# Reshaping a minibinder against a Thalassomonas STAS domain

A phenylalanine juts from a helix of the target, a STAS domain-containing protein from Thalassomonas, with greasy and polar side chains nearby. A 77-residue minibinder lays its β-sheet across this helical surface.

Target sequence: MAANFEYQVKIVRDCLYAVFKGKAGIADIKRSYQSLFDMADRHKITRVFKDCRELELACSSFELLQLMKQLRQDFKRFKIARLVSMQGHREMLIQQIAAKKNLALENFYCTKTAELWLASGLAKF

Starting binder: MKKIDIDLYFVGNSVFAEVDITTDKDEKTLIFEFKKNDSIYYDSALTEGDSFSPLLDEKDLKEIKKDILEKIDEELN

The predicted pose of the binder on its target:
């Protein structure tokens, strides 16, 4: 296999920051989301910043659709910014699924823009 | 009673159709991939859901694929 999938997580103020590296199959992605959501819940955090610039998605479009449907209720509790280096077919699909399912999940090319988006919105409902 | 919901995702030359089938007792999701060739979409293969679902009977499958193609037409026109 290519480089091992790994990720590092830290909390800064009211945001969970995660950096993902390596080649991830769908099981890796599912477990990482479950871990991130569990950690965010324990710290009462709803904002997640995922740095995916060094992440290689080695899963099918079918698997992505199924996972995002499976975790839909969890996704609805969070606002998630994904920092990517380019928007390939899988990144486009993720953004389309999020839009169709009314999830606060967006792809970004710039750290600052992603952070501004995470800070914006209707957090006081 | 059986209710069918279809959501479409356009990615490159592919359209993925997420089909949610709801009955009185159960809910299943099937995912189909349709590929474009010279402006015409053709079904390629059934991509199964979370669990290994038994194949739909031939009549149900034909009707679902027809509904998907009609919805693709509606969204492109």
């Amino acid at each position: 296999m290519a480089a091992n999938f790994e990720y590092q997580v830290k909390i800064v103020r009211d945001c969970l920051y995660a950096v993902f590296k390596g080649k991830a199959g769908i099981a890796d992605i599912k477990r990482s989301y479950q871990s991130l959501f569990d950690m965010a819940d324990r710290h009462k955090i709803t904002r997640v910043f995922k740095d995916c610039r060094e992440l290689e998605l080695a899963c099918s479009s079918f698997e992505l659709l199924q996972l995002m449907k499976q975790l839909r209720q969890d996704f609805k509790r969070f606002k998630i910014a994904r920092l990517v280096s380019m928007q390939g077919h899988r990144e486009m699909l993720i953004q389309q699924i999020a839009a169709k399912k009314n999830l606060a999940l967006e792809n970004f090319y710039c750290t600052k823009t992603a952070e501004l988006w995470l800070a914006s919105g209707l957090a006081k409902f | 009673m059986k209710k069918i919901d279809i959501d479409l995702y356009f990615v490159g030359n592919s359209v993925f159709a997420e089909v949610d089938i709801t009955t009185d007792k159960d809910e299943k999701t099937l995912i189909f991939e349709f590929k474009k060739n010279d402006s015409i979409y053709y079904d390629s293969a059934l991509t199964e859901g979370d669990s290994f679902s038994p194949l739909l009977d031939e009549k149900d499958l034909k009707e679902i694929k027809k509904d998907i193609l009609e919805k693709i037409d509606e969204e492109l026109n």

All structures and outcomes here are computed, not measured, with each effect judged by comparing predicted interfaces. Every mutant is built on the current lead, the best design so far, and compared with it. Mutations always refer to the binder.

## 1. D50N

Provided D50N is present, the binder's predicted hold on the target stays about the same. D50, in the first helix, hydrogen-bonds to target Q66, while asparagine finds no lasting partner. That bond appears dispensable, and the starting design remains the lead.

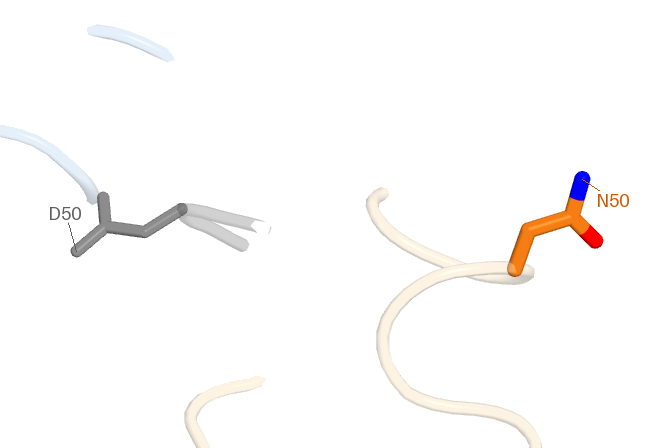
D50N, with the old binder laid onto the new pose and no target residue near enough to draw; close-ups show old side chains in gray, new ones in orange and target residues in blue. Here and below, any dashes link polar atoms that lie close in one sampled model; the text goes by what most predictions agree on, which may be fewer bonds.

## 2. Y9P, V11E and E75Q

Y9P, V11E and E75Q are worth a look, because together they impair predicted binding. On the first strand, Y9 lies against target L65, L93, Q96, I97 and K100, and V11 against H89 and L93. Helical E75 only grazes target K100. The mutant cannot be placed reliably and is dropped. Proline suits strands poorly and glutamate suits greasy surfaces poorly, so either could be responsible.

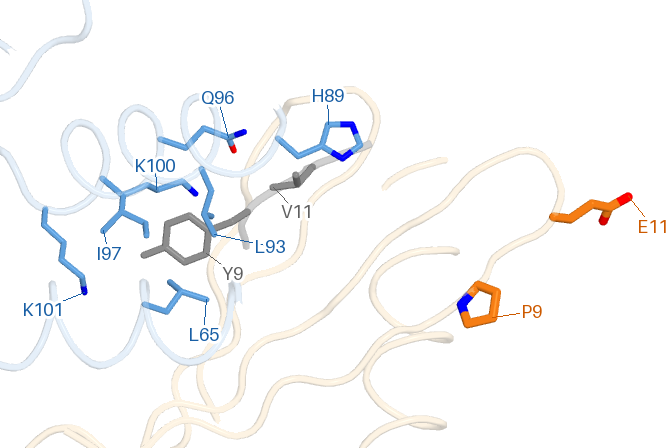
Y9P and V11E laid onto the earlier pose, with target L65, H89, L93, I97 and K100.

## 3. Y9D and T47Y

Per the model, binding after Y9D and T47Y moves downward. Aspartate replaces the broad ring with a short, charged group, while tyrosine enlarges a loop residue that touches target F62. No trustworthy pose emerges, the two effects cannot be separated, and neither mutation is kept.

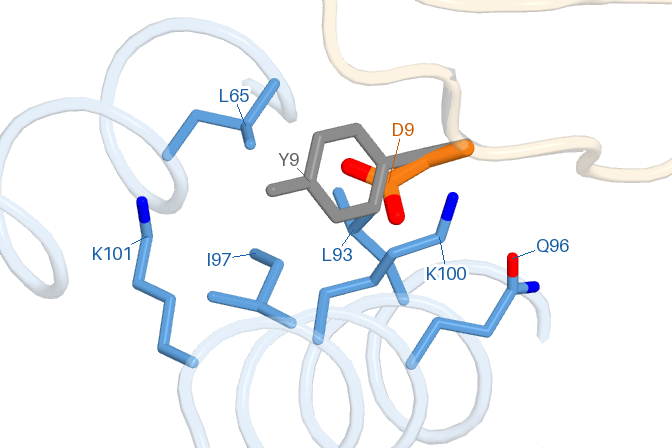
Y9D laid onto the earlier pose, with target L65, L93, I97 and K100.

## 4. F16L

F16L improves predicted binding. On the second strand, F16 touches target S61, whereas leucine reaches both S61 and L65. Its branched shape may fit better here, outweighing the loss of a backbone hydrogen bond from binder L8 to target K100. This mutant becomes the current lead.

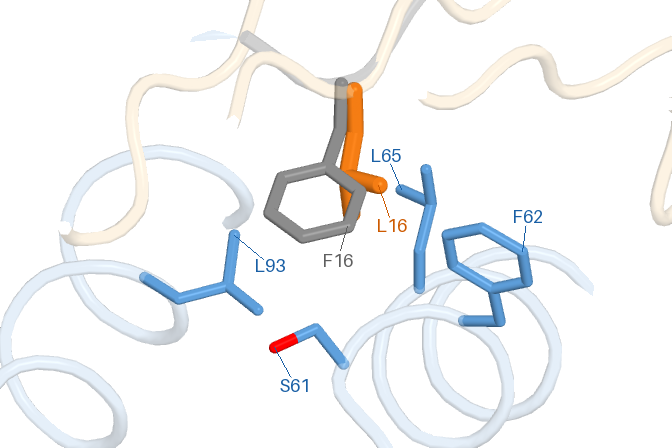
F16L with target S61, F62, L65 and L93.

## 5. D7A and F10L

With D7A and F10L present in the first strand, the modelled grip is essentially unchanged. D7 only brushes target K100, and alanine loses that touch. Position 10 hydrogen-bonds to target Q96 through its backbone, which leucine does too. Binder L16 slips off target L65, and the pair is not carried forward.

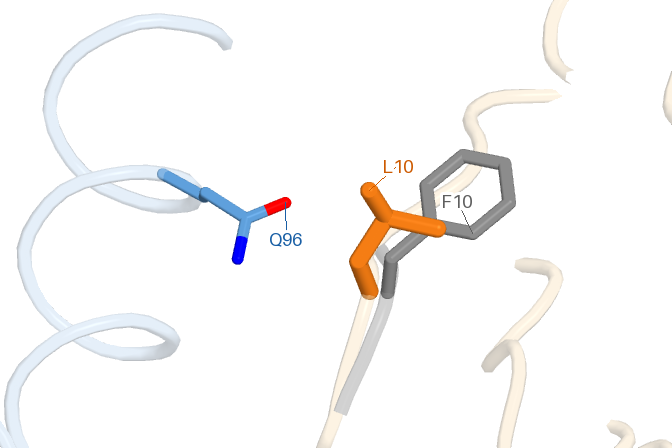
F10L with target Q96.

## 6. I31Y and G49D

I31Y and G49D deserve a look, because they improve predicted binding. On the third strand, I31 touches target L65, while the larger tyrosine spans F62, L65 and Q66. In the loop, G49 skims target Q66 and aspartate has no stable contact here. Binder E18 loses its contact with target L65 and a salt bridge to K69. The ring's wider coverage is the likelier benefit, though it is not tested alone. Both mutations join the lead.

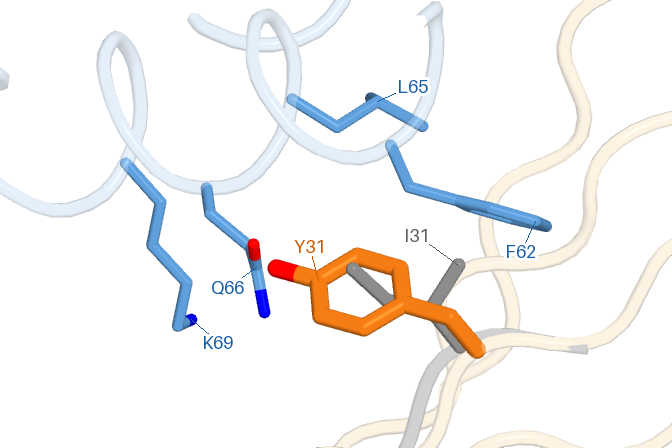
I31Y with target F62, L65, Q66 and K69.

## 7. E18L and L46M

After E18L and L46M, computed binding falls sharply. E18, on the second strand, forms a salt bridge with target K101 that leucine cannot make. L46, on the fourth, rests against target F62. The lost charge is a plausible cause, but without a reliable pose methionine cannot be cleared. The lead stands.

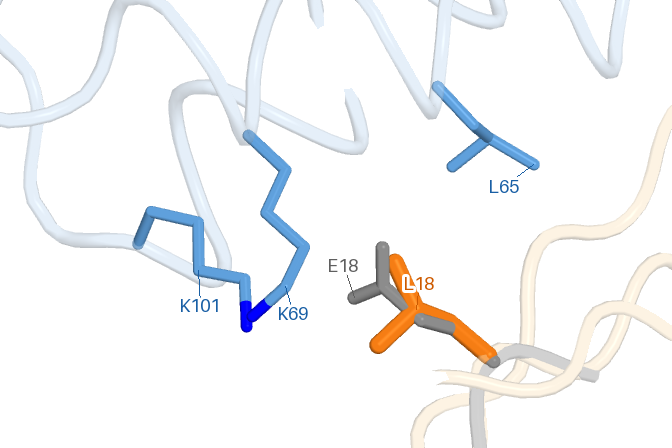
E18L with target L65, K69 and K101.

## 8. Y9I

Y9I greatly weakens predicted binding, and the mutant cannot be docked with confidence. Isoleucine is hydrophobic and suits a strand, yet probably cannot cover the stretch from target L65 to K100 as tyrosine does. This single mutation suggests that greasiness is not enough, and Y9 stays.

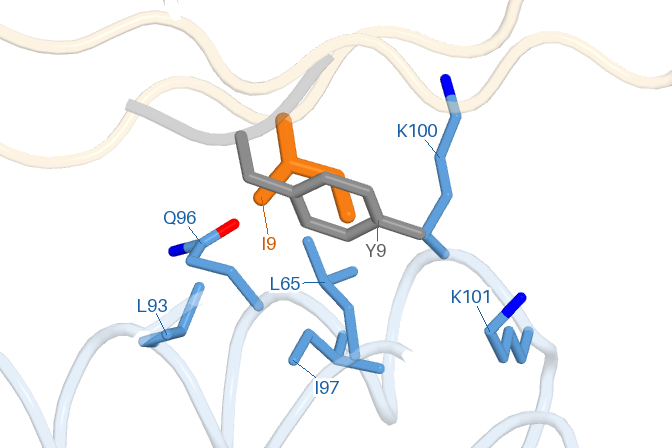
Y9I with target L65, L93, Q96, I97 and K100.

## 9. T29F, Y31A and E33L

Provided T29F, Y31A and E33L are all present, the hold is expected to loosen drastically. Along the third strand, T29 meets target K69, Y31 covers F62, L65 and Q66, and E33 leans on F62. Removing the central ring could leave a gap, and the bulky neighbours could clash, but the uncertain pose cannot tell us which. All are discarded.

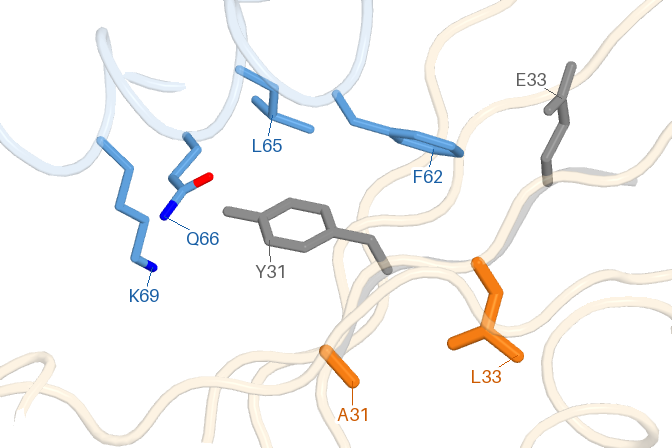
Y31A and E33L with target F62, L65, Q66 and K69.

## 10. L16Y

L16Y merits attention, because it strengthens modelled binding. Leucine in the current lead touches target F62 and L65. Tyrosine keeps these, extends to S61, H89 and L93, and hydrogen-bonds to S61 and H89. Binder V11 gains target M92, although Y9 loses L93 and F10 loses its backbone bond to Q96.

Since phenylalanine here ranks below leucine, a ring alone seems insufficient, and the hydroxyl probably makes the difference. Y16 enters the lead.

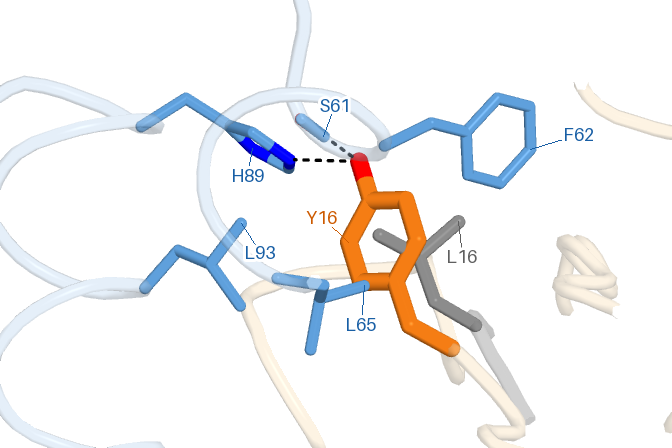
L16Y with target S61, F62, L65, H89 and L93.

## 11. S14Q, E18D and A45M

Per the model, S14Q, E18D and A45M together lower binding. On the second strand, glutamine turns a faint touch on target H89 into packing and a hydrogen bond, and aspartate bridges to target K69 as well as K101. Position 45, on the fourth strand, holds no consistent contact either way. These added interactions do not explain the decline, and the lead is unchanged.

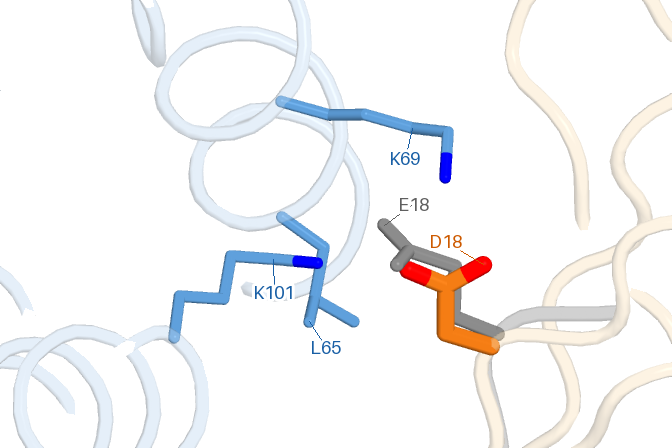
E18D with target L65, K69 and K101.

## 12. D49Q

D49Q has no appreciable effect on predicted binding. In the current lead, loop residue D49 now touches and hydrogen-bonds to target Q66, while glutamine lies against F62 instead. The exchange seems even, so D49 stays.

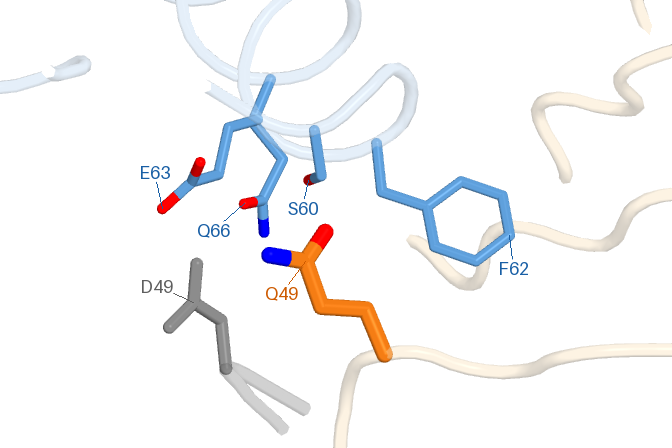
D49Q, with the old binder laid onto the new pose, near target S60, F62, E63 and Q66.

## 13. F32I and S44V

With F32I and S44V in place, the predicted hold tightens. Position 32, on the third strand, only grazes target F62 before and after, and position 44, on the fourth, makes no regular contact. The contacts offer no explanation, though β-branched side chains favor strands and may steady the sheet. Both are carried forward.

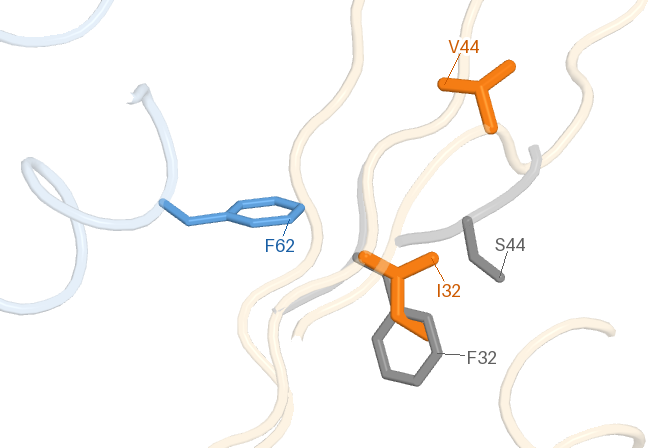
F32I and S44V with target F62.

## 14. I32L and E75I

I32L and E75I are worth examining, because they reduce computed binding. Leucine skims target F62 just as isoleucine does. E75 in the current lead forms a salt bridge with target K100, which the mutation removes, and binder Y9 loses a hydrogen bond to target K101. These polar losses may explain the result, and the pair is rejected.

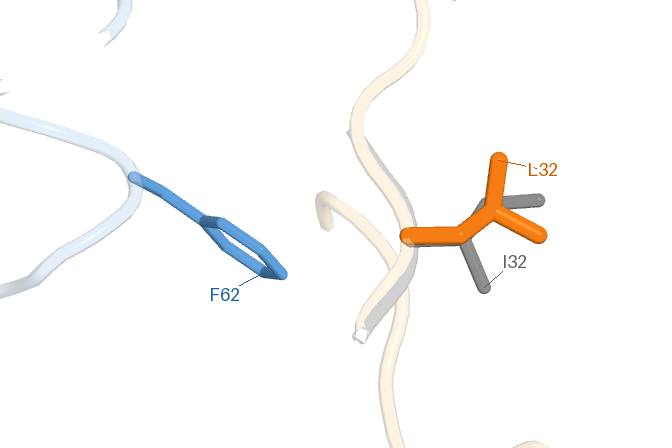
I32L with target F62.

## 15. D7L and F10Y

Modelled binding after D7L and F10Y goes down. D7 now rests on target K100, whereas leucine only brushes K101. Y10 regains the backbone bond to target Q96, but binder Y9 loses its bond to K101 and Y16 loses L93. Removing an acid beside lysines may contribute. Neither mutation is retained.

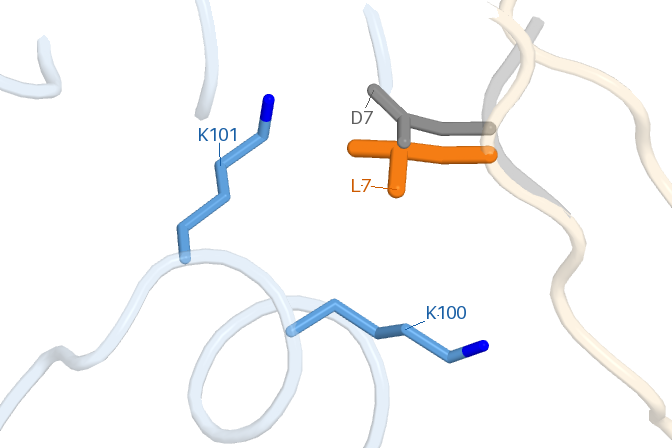
D7L with target K100 and K101.

## 16. S14T, L46I and E48K

S14T, L46I and E48K improve predicted binding. Threonine's extra methyl group accompanies firmer contact with target H89, which serine hardly reaches. Position 46 stays at the fringe of target F62, and loop position 48 has no settled partner with either charge. T14 is the visible gain, but credit belongs to the group, which joins the lead.

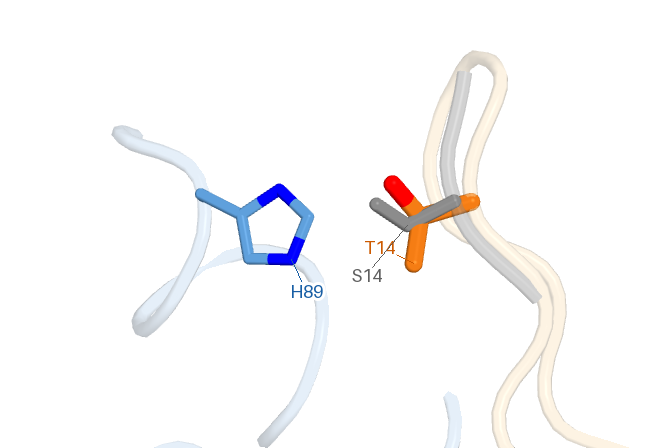
S14T with target H89.

## 17. E18D

Provided E18D is present, this time alone, the hold is predicted to loosen greatly. The shorter acid bridges to target K69 instead of K101, and binder T29 loses its contact with K69. Aspartate reaches both lysines in mutant 11, which also falls behind, so glutamate's advantage may lie in the geometry its length allows. E18 stays.

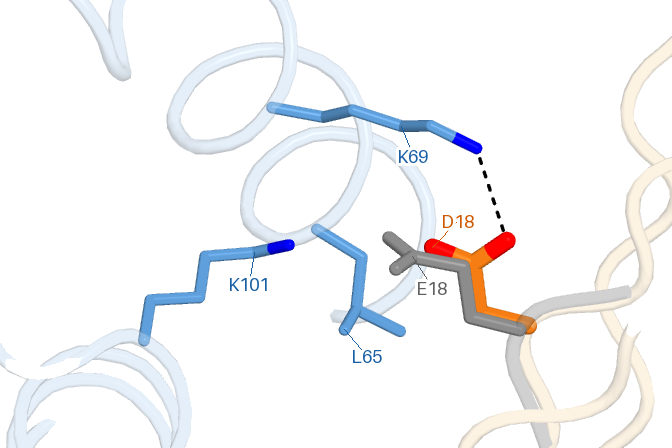
E18D with target L65, K69 and K101.

## 18. Y31F and T47Y

Y31F and T47Y repay a look, because they impair predicted binding. F31 retains tyrosine's contacts with target F62, L65 and Q66. Y47 keeps F62 and adds packing and a hydrogen bond to Q66. Binder E18 gains a bridge to target K69, while Y16 loses F62. Crowding around F62 or the missing hydroxyl could be at fault, and neither mutation is adopted.

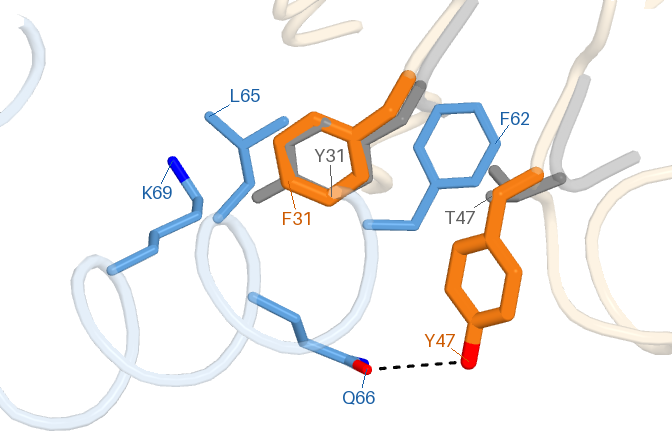
Y31F and T47Y with target F62, L65, Q66 and K69.

## What the target wants

The best design is mutant 16, which carries S14T, F16Y, I31Y, F32I, S44V, L46I, E48K and G49D. It is predicted to bind far better than the start, with a confidently modelled interface.

Final binder: MKKIDIDLYFVGNTVYAEVDITTDKDEKTLYIEFKKNDSIYYDVAITKDDSFSPLLDEKDLKEIKKDILEKIDEELN

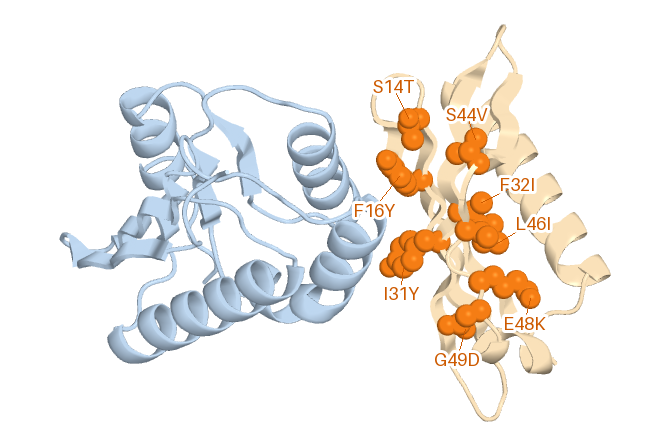
The final complex, with the target pale blue, the binder pale orange and side chains that differ from the start as orange spheres.

The predictions favor broad aromatic side chains with polar tips across the target's helices. Binder Y9 covers target L65, Q96, I97 and K100, and Y16 combines packing with hydrogen bonds to S61 and H89. Y31 spans target F62, L65 and Q66, though its support comes only from combined mutations.

Smaller side chains complete the surface. Binder V11 meets target H89, M92 and L93, T14 meets H89, and T29 meets K69, while E33, A45 and T47 surround F62. Acids face the target's lysines, with E18 paired to K101, D20 to K69 and E75 to K100. β-branched residues at binder positions 32, 44 and 46 accompany predicted gains, perhaps indirectly.

The predictions argue most clearly against replacing Y9 with a smaller residue or shortening E18. More tentatively, they discourage stripping the ring from position 31, removing acids near the lysines and putting tyrosine at position 47. An added hydrogen bond or salt bridge does not by itself ensure better predicted binding.